# Fitting an antibody to a carrier domain

This site on a carrier domain-containing protein mixes oily helical side chains with acidic groups and exposed loop backbone. An antibody must cover the nonpolar surface without stranding polar atoms that would otherwise bond to water.

Target: MKDKVEGIIFAAVDGLSHVLAQPVDCTAGSETALFGAEGQLDSMSLVSLIVSVEEAVEEAFGVAIVLASEKAMSARRSPFASVASLTEHVVTLIGEHAHA

Starting antibody Fv: VH: QVQLQESGPGLVKPSETLSLTCTVSGSSLTKFLLHWVRQPPGKGLEGLGVIVGDGFTDYNSALMSRVTISKDNSKSQVSLKMSSLTAADTAVYYCARWGVSQLNIVWGQGTTVTVSS VL: DIQMTQSPSSLSASLGDRVTISCSASQGIRGGLNWYQQKPDGTVKLLIYYANKLKSGVPSRFSGSGSGTDYTLTISSLQPEDIATYYCQQWRLFFRTFGGGTKLEIK

Predicted starting complex, target first:
Amino acid sequence: MKDKVEGIIFAAVDGLSHVLAQPVDCTAGSETALFGAEGQLDSMSLVSLIVSVEEAVEEAFGVAIVLASEKAMSARRSPFASVASLTEHVVTLIGEHAHA
Amino acid sequence: QVQLQESGPGLVKPSETLSLTCTVSGSSLTKFLLHWVRQPPGKGLEGLGVIVGDGFTDYNSALMSRVTISKDNSKSQVSLKMSSLTAADTAVYYCARWGVSQLNIVWGQGTTVTVSS
Amino acid sequence: DIQMTQSPSSLSASLGDRVTISCSASQGIRGGLNWYQQKPDGTVKLLIYYANKLKSGVPSRFSGSGSGTDYTLTISSLQPEDIATYYCQQWRLFFRTFGGGTKLEIK
Repeated sequence: MKDKVEGIIFAAVDGLSHVLAQPVDCTAGSETALFGAEGQLDSMSLVSLIVSVEEAVEEAFGVAIVLASEKAMSARRSPFASVASLTEHVVTLIGEHAHA
Repeated sequence: QVQLQESGPGLVKPSETLSLTCTVSGSSLTKFLLHWVRQPPGKGLEGLGVIVGDGFTDYNSALMSRVTISKDNSKSQVSLKMSSLTAADTAVYYCARWGVSQLNIVWGQGTTVTVSS
Repeated sequence: DIQMTQSPSSLSASLGDRVTISCSASQGIRGGLNWYQQKPDGTVKLLIYYANKLKSGVPSRFSGSGSGTDYTLTISSLQPEDIATYYCQQWRLFFRTFGGGTKLEIK
């Protein structure tokens, strides 16, 4: 699951590179910075990424998740900071649907 | 075509709560960012906050204790509430919608709010 | 919040002049910046998005440049209809912030 989710996120990030002012540098792998002080995305690019990942997760796993909840956005450690943190966030949300 | 219309009271008393509504037509509320902006007479544009996606919000840090933005998808409306009004809150209030594709930005016409005894 | 410092606050120039307006951000914004024109009637028009991309229908005498924290709007040859107040706005973060504005007048 984790590897498949990470692949979804990298594909979504790659899709953004065609519309960004600067392409996302993914050479750091799972530690690739996405959003925040160290992040490579602006707010509108993050919205686009969120939409793409939610759609791809629903296609791949059959679950409709909400990435940008008020709880997630107010978290002390942002799930949107890196590919790794976003991967963990998505896996957690998929797991929560499995137990609901 | 996306259109935005602000509505609310024109005159409000100090210490009361302002309640404004932005009605969005021609688009779903779930895929866009809406921004509330104001402009006091003779002054510049000042952002109040945004609401995004399924309802997460981010606010002007100087105002966040008294500003709340919310949405009602069934009415295609976004609301602004601002408590503890003073004369300094007199302004034209705008809503604006930001689409992700090529920053398709649509502004409302604005609504004038006067805070006076 | 990202603070946007815009200068000058007002500017008077002659027709045909090259005009430059500056914005400085309190942190890097990676080109997440727009320029707006506000006419005296209060209407706001997008001129430049992504720091340097010209909005469709905006005259080519308008251009934007910059990177990191420092950004510039240029009007290559000032026209009478350019009397307005100009604002920069960052959207690097979800909460948007504006520069203080530059009121442009023709001598």

All structures and outcomes here are computed, and none has been checked by experiment. Numbering is sequential along each chain. Antibody residues are marked heavy or light, and unmarked residues belong to the target. Each candidate is compared with the current lead, initially the starting antibody.

## Candidate 1

Light Tyr50 rests against Ala21, and the light Leu93 backbone hydrogen-bonds to Ser43. What do light Y50F and L93H do to the interaction?

Result: They are predicted to loosen it greatly. No reliable binding arrangement emerges, so contacts cannot show which change matters.

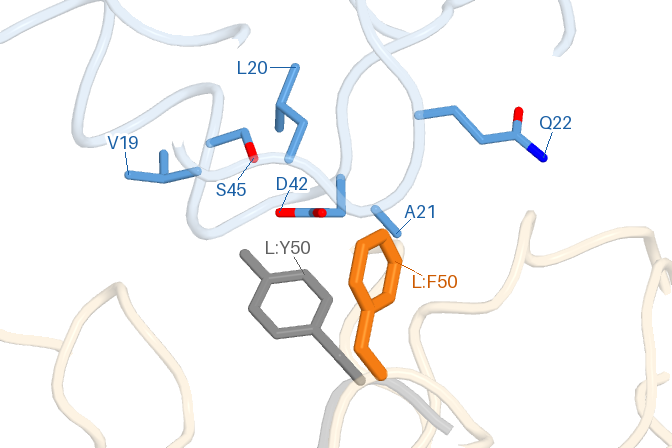
Light Y50F, overlaid on the earlier pose near Ala21 and Asp42, with the old side chain gray, the new orange and target residues blue. Dashes in these pictures mark polar contacts in a single prediction; the text follows the consensus of the predictions, so the two can differ.

## Candidate 2

Heavy Leu33 lies against Met44. Does heavy L33I leave binding better or worse?

Result: Worse, by prediction. Isoleucine touches Met44 and Val47, but heavy Leu103 loses Met44. Branching nearer the backbone may disturb the fit around that methionine.

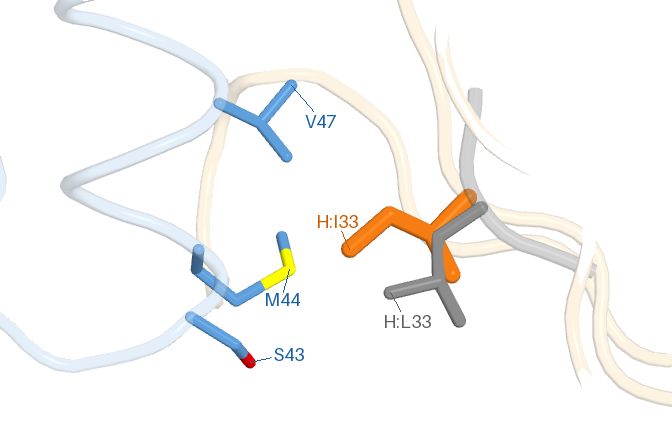
Heavy L33I beside Met44 and Val47.

## Candidate 3

Heavy Asp54 touches Val66, heavy Thr57 has no steady partner, and light Trp91 covers Asp42 and Met44 while its backbone bonds to Ser43. Are heavy D54G, heavy T57K and light W91F together enhancing, neutral or detrimental?

Result: Enhancing for predicted affinity, so this becomes the current lead. The glycine makes little contact, the lysine forms a salt bridge with Glu70, and the phenylalanine keeps tryptophan's partners. Heavy Phe56 gains a backbone bond to Ala68. Added positive charge may suit this acidic region, though no change is isolated.

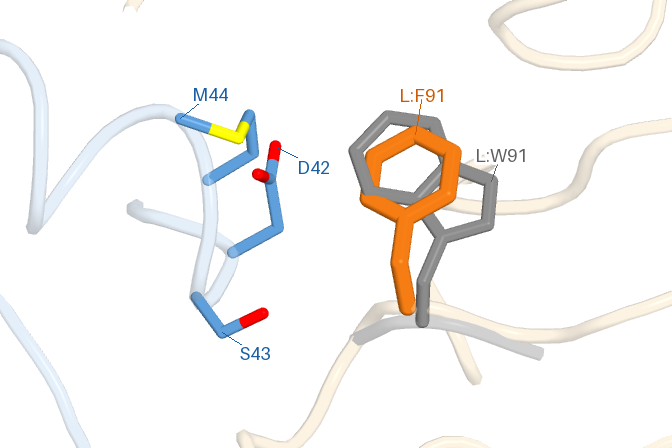
Light W91F beside Asp42, Ser43 and Met44.

## Candidate 4

Heavy Phe56 contacts Ala68 and Met73, heavy Gly99 grazes Met44, and light Phe91 covers Asp42 and Met44. Do heavy F56W, heavy G99D and light F91L make a weaker or stronger partner?

Result: Weaker, the prediction suggests. Leucine keeps its predecessor's contacts, but tryptophan trades Ala68 for Glu70 and aspartate finds no steady partner. Extra bulk or unpaired charge could be responsible.

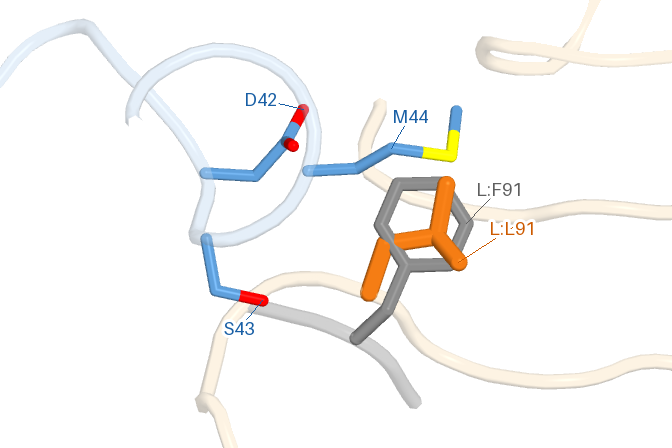
Light F91L beside Asp42 and Met44.

## Candidate 5

Next to light Phe91, light Arg92 hydrogen-bonds to the backbone of Gly36, Gly39, Leu41 and Ser43. What do light F91S and R92L do to the interaction?

Result: They loosen it sharply in the model, leaving no dependable pose. Removing both a ring and a hydrogen-bonding side chain probably undermines the hold of CDR-L3.

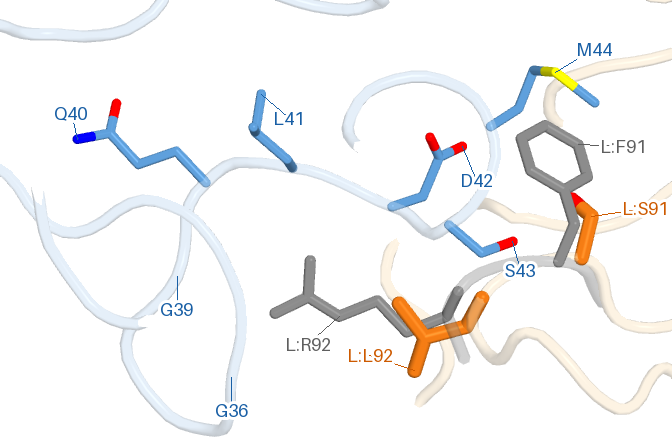
Light F91S and R92L near the Gly39 to Met44 stretch.

## Candidate 6

Heavy Val52 brushes Val47 and Ala68, while heavy Lys57 pairs with Glu70. Do heavy V52I and K57T leave binding better or worse?

Result: Neither; predicted binding is about equal, and the current lead stays. Isoleucine remains marginal and threonine only skims Glu70. The salt bridge seems dispensable here, unless other shifts compensate.

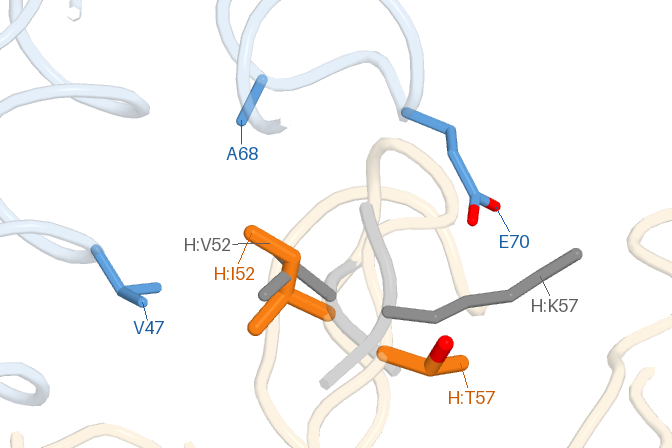
Heavy V52I and K57T near Val47, Ala68 and Glu70.

## Candidate 7

Heavy Val52 sits at the fringe of Val47, and light Phe91 lies over Asp42 and Met44. Are heavy V52T and light F91Y enhancing, neutral or detrimental?

Result: Highly detrimental to predicted affinity, with no trustworthy pose. Each adds a hydroxyl to a nonpolar position, which may be costly to bury.

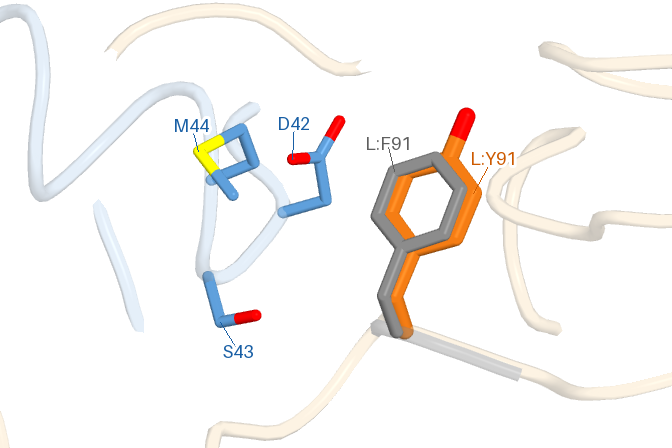
Light F91Y near Asp42 and Met44.

## Candidate 8

Light Phe94 nestles among Phe35, Ser43, Leu46 and Val47. Is the light F94L variant a weaker or stronger partner?

Result: Much weaker, by prediction, and the model cannot place it reliably. Leucine is also hydrophobic, so this patch probably needs the ring's size and flat shape.

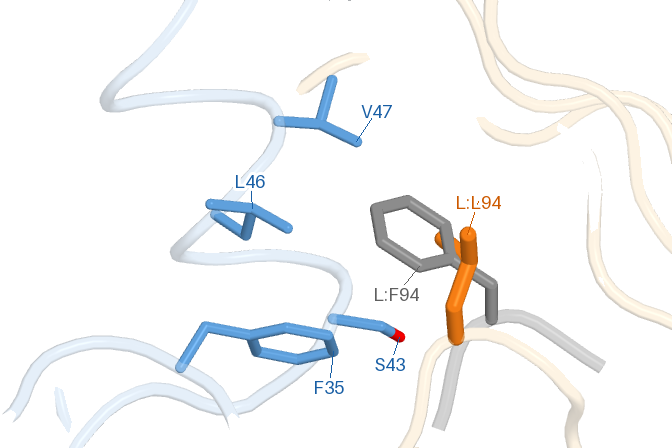
Light F94L near Phe35, Leu46 and Val47.

## Candidate 9

Heavy Val100 touches Val51, and its backbone bonds to Ser48. What does heavy V100N do to the interaction?

Result: It is expected to loosen it. The Ser48 bond survives but the Val51 contact goes, suggesting that a polar amide suits this oily helix face poorly.

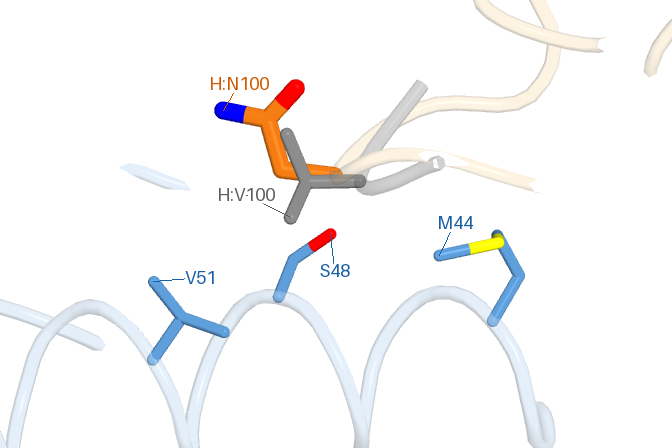
Heavy V100N near Ser48 and Val51.

## Candidate 10

Heavy Phe56 leans on Ala68 and Met73, with a backbone bond to Ala68. Does heavy F56M leave binding better or worse?

Result: Neither; computed binding is similar, and phenylalanine stays. Methionine reproduces these contacts, so a flexible nonpolar chain apparently serves as well as the ring.

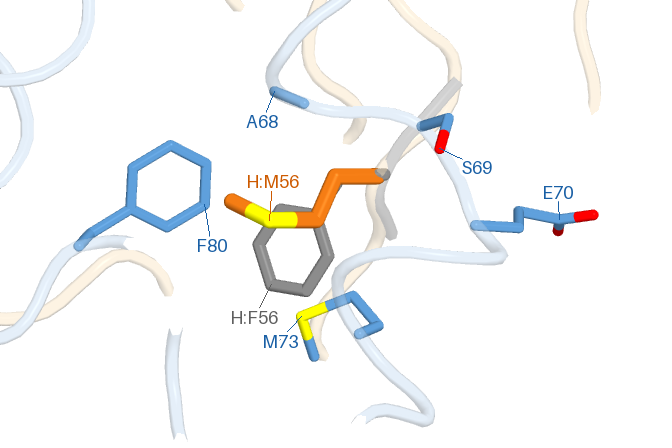
Heavy F56M beside Ala68 and Met73.

## Candidate 11

In the current lead, light Tyr50 touches and hydrogen-bonds to Asp42. Is light Y50F alone enhancing, neutral or detrimental?

Result: Strongly detrimental in the prediction. Phenylalanine contacts Val19, Leu20, Ala21 and Asp42, yet cannot donate the hydrogen bond. Pairing the carboxylate seems to outweigh extra nonpolar contact, and this change could by itself account for candidate 1.

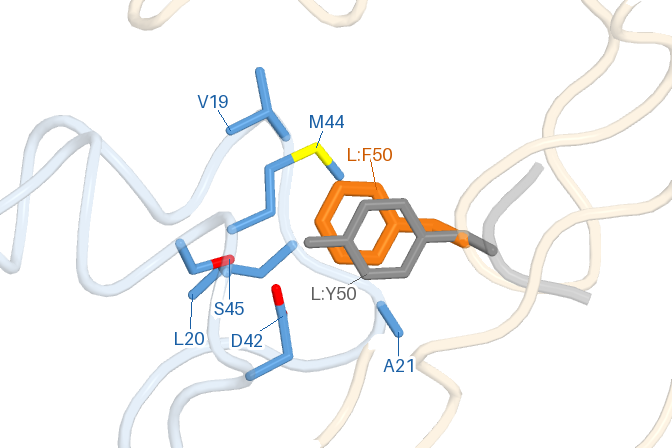
Light Y50F among Val19, Leu20, Ala21 and Asp42.

## Candidate 12

Light Arg92 bonds to the backbone of Gly36, Gly39, Leu41 and Ser43. Is the light R92Y variant a weaker or stronger partner?

Result: Stronger, the model suggests, and it becomes the current lead. Tyrosine keeps all but the Leu41 bond and lays its ring against Leu41 and Asp42. Combining hydrogen bonds with a broad contact surface probably suits this loop.

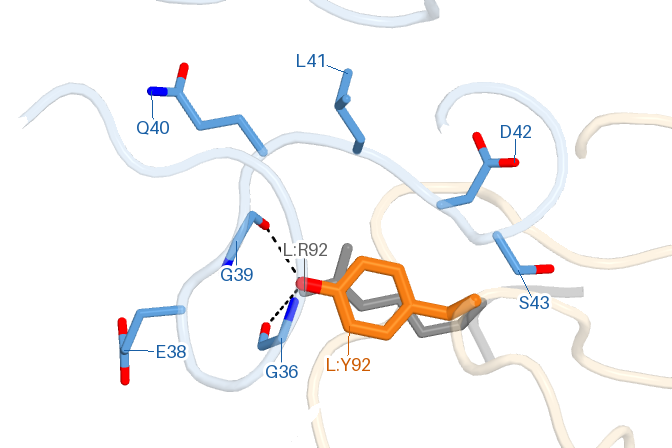
Light R92Y beside Gly36, Gly39, Leu41 and Asp42.

## Candidate 13

Light Leu93 meets Ser43 through a backbone hydrogen bond. What does light L93G do to the interaction?

Result: It is predicted to loosen it greatly. That bond persists, so the local contacts do not explain the drop. Leucine may help hold CDR-L3 in shape.

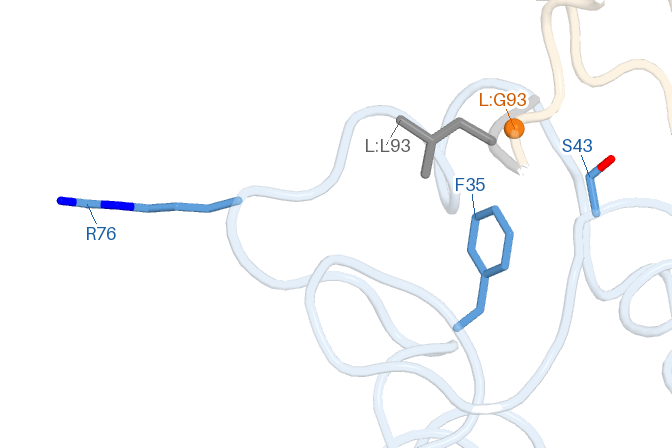
Light L93G near Phe35 and Ser43.

## Candidate 14

Heavy Gly55 and heavy Phe56 form backbone bonds with Ala68, the latter also touching Ala68 and Met73, while heavy Gly99 skims Met44. Do heavy G55A, F56H and G99Y leave binding better or worse?

Result: Far worse, as modelled. Both Ala68 bonds vanish, along with salt bridges to Glu55 and Glu70. Histidine keeps Met73, and tyrosine adds little. CDR-H2 may have shifted, but the cause is not isolated.

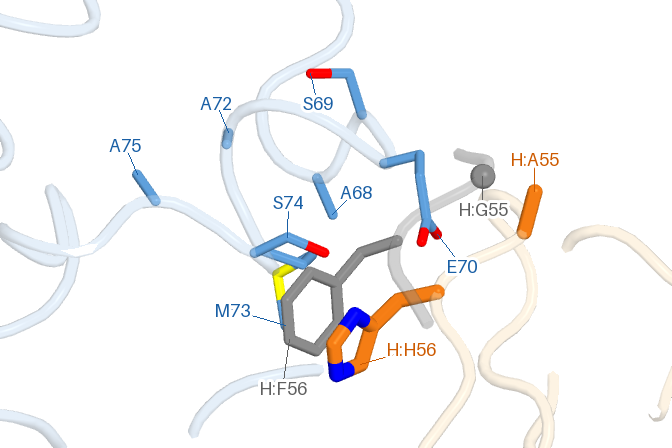
Heavy G55A and F56H near Ala68, Glu70 and Met73.

## Candidate 15

Neither heavy Gly53 nor light Lys53 has a steady target contact. Are heavy G53Y and light K53R enhancing, neutral or detrimental?

Result: Enhancing for computed affinity, and both enter the current lead. Tyrosine covers Val51 and Glu54 and hydrogen-bonds to the latter, while arginine reaches the Val19 backbone. Either or both may help by engaging more surface.

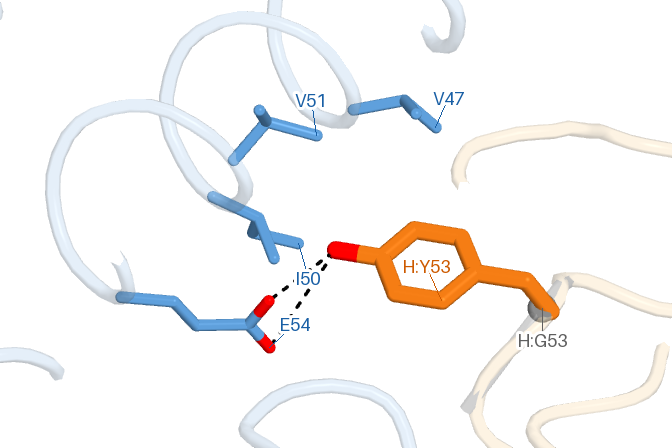
Heavy G53Y beside Val51 and Glu54.

## Candidate 16

Heavy Tyr53 engages Val51 and Glu54, and light Tyr92 lines the loop from Gly36 to Ser43. Do heavy Y53A and light Y92G make a weaker or stronger partner?

Result: Much weaker, according to the prediction. The two positions retain only a backbone bond to Ser43, consistent with the rings and hydroxyls doing useful work.

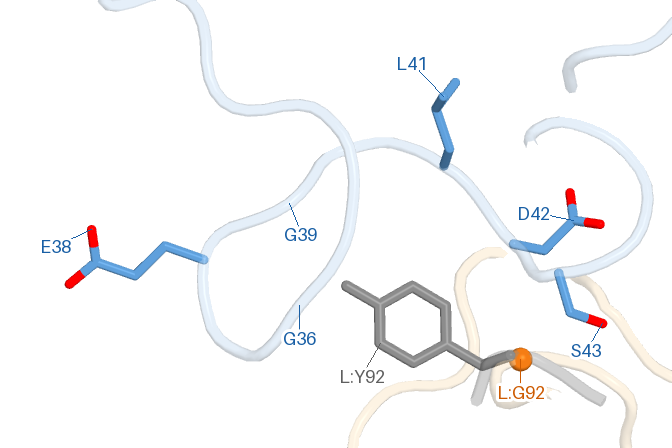
Light Y92G near Gly36, Gly39 and Ser43.

## Candidate 17

Heavy Lys31 rests on Val51. What does heavy K31I do to the interaction?

Result: It loosens it in the model. Isoleucine makes no steady contact, although heavy Phe32 picks up Val51. Lysine's reach, or its charge near an acidic helix, may matter.

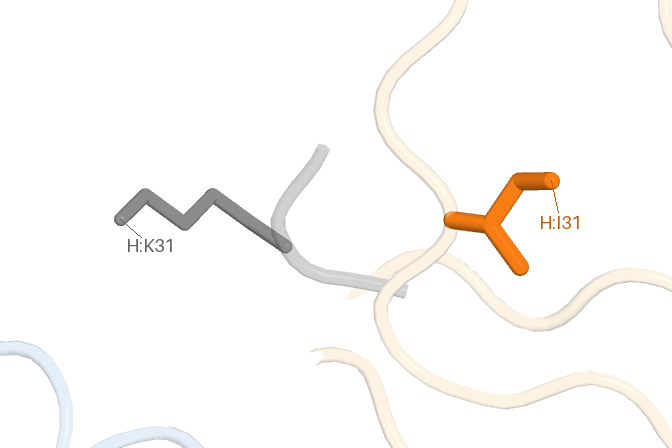
Heavy K31I, with the old binder overlaid on the new pose and no target residue close enough to draw.

## Candidate 18

Heavy Gly54 skirts Val66 and Ala68 through Glu70, light Tyr92 lines the Gly36 loop, and the light Leu93 backbone bonds to Ser43. Do heavy G54T, light Y92R and light L93P leave binding better or worse?

Result: Far worse, by prediction. Threonine bonds to Ala68 while heavy Gly55 loses that bond. Arginine gives up Gly36 and the ring contacts, and proline keeps Ser43. The reversal of candidate 12 probably contributes, and proline may strain the loop.

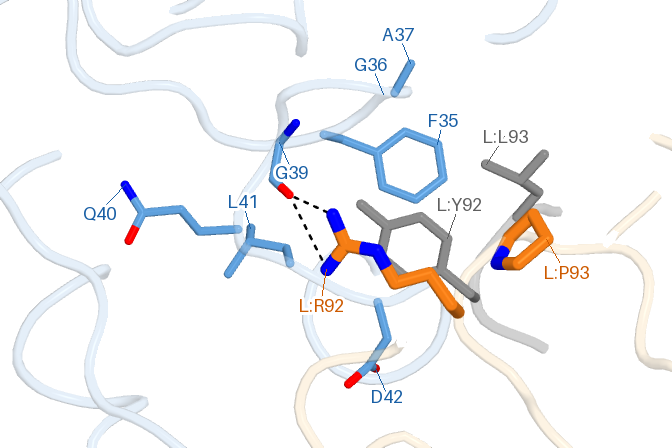
Light Y92R and L93P near Gly36, Gly39, Leu41 and Asp42.

## What the target wants

The best design is candidate 15, which carries heavy G53Y, D54G and T57K with light K53R, W91F and R92Y. It is predicted to bind far better than the starting antibody.

Final design: VH: QVQLQESGPGLVKPSETLSLTCTVSGSSLTKFLLHWVRQPPGKGLEGLGVIVYGGFKDYNSALMSRVTISKDNSKSQVSLKMSSLTAADTAVYYCARWGVSQLNIVWGQGTTVTVSS VL: DIQMTQSPSSLSASLGDRVTISCSASQGIRGGLNWYQQKPDGTVKLLIYYANRLKSGVPSRFSGSGSGTDYTLTISSLQPEDIATYYCQQFYLFFRTFGGGTKLEIK

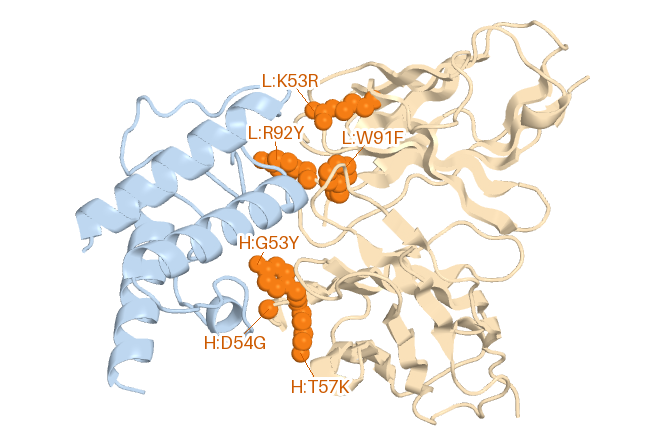
The final complex, with the target pale blue, the binder pale orange and side chains that differ from the start as orange spheres.

The predictions favor a CDR-L3 anchored around Ser43: light Phe91 over Met44, light Tyr92 bonding to the glycine-rich loop, light Leu93 retained, and light Phe94 filling the patch of Phe35, Leu46 and Val47. Asp42 calls for the hydroxyl of light Tyr50.

They also favor nonpolar heavy Leu33 and heavy Val100 against Met44 and Val47, long heavy Lys31 near Val51, and phenylalanine or methionine at heavy 56 beside Met73. Heavy Tyr53 and light Arg53 are supported as a pair, while the Glu70 salt bridge looks optional.

On these predictions, avoid shrinking CDR-L3 side chains, leaving Asp42 without its hydrogen bond, or putting polar groups against the oily helix face. Combinations that replace heavy Gly55 or heavy Gly99 also fare poorly, though neither position is tested alone.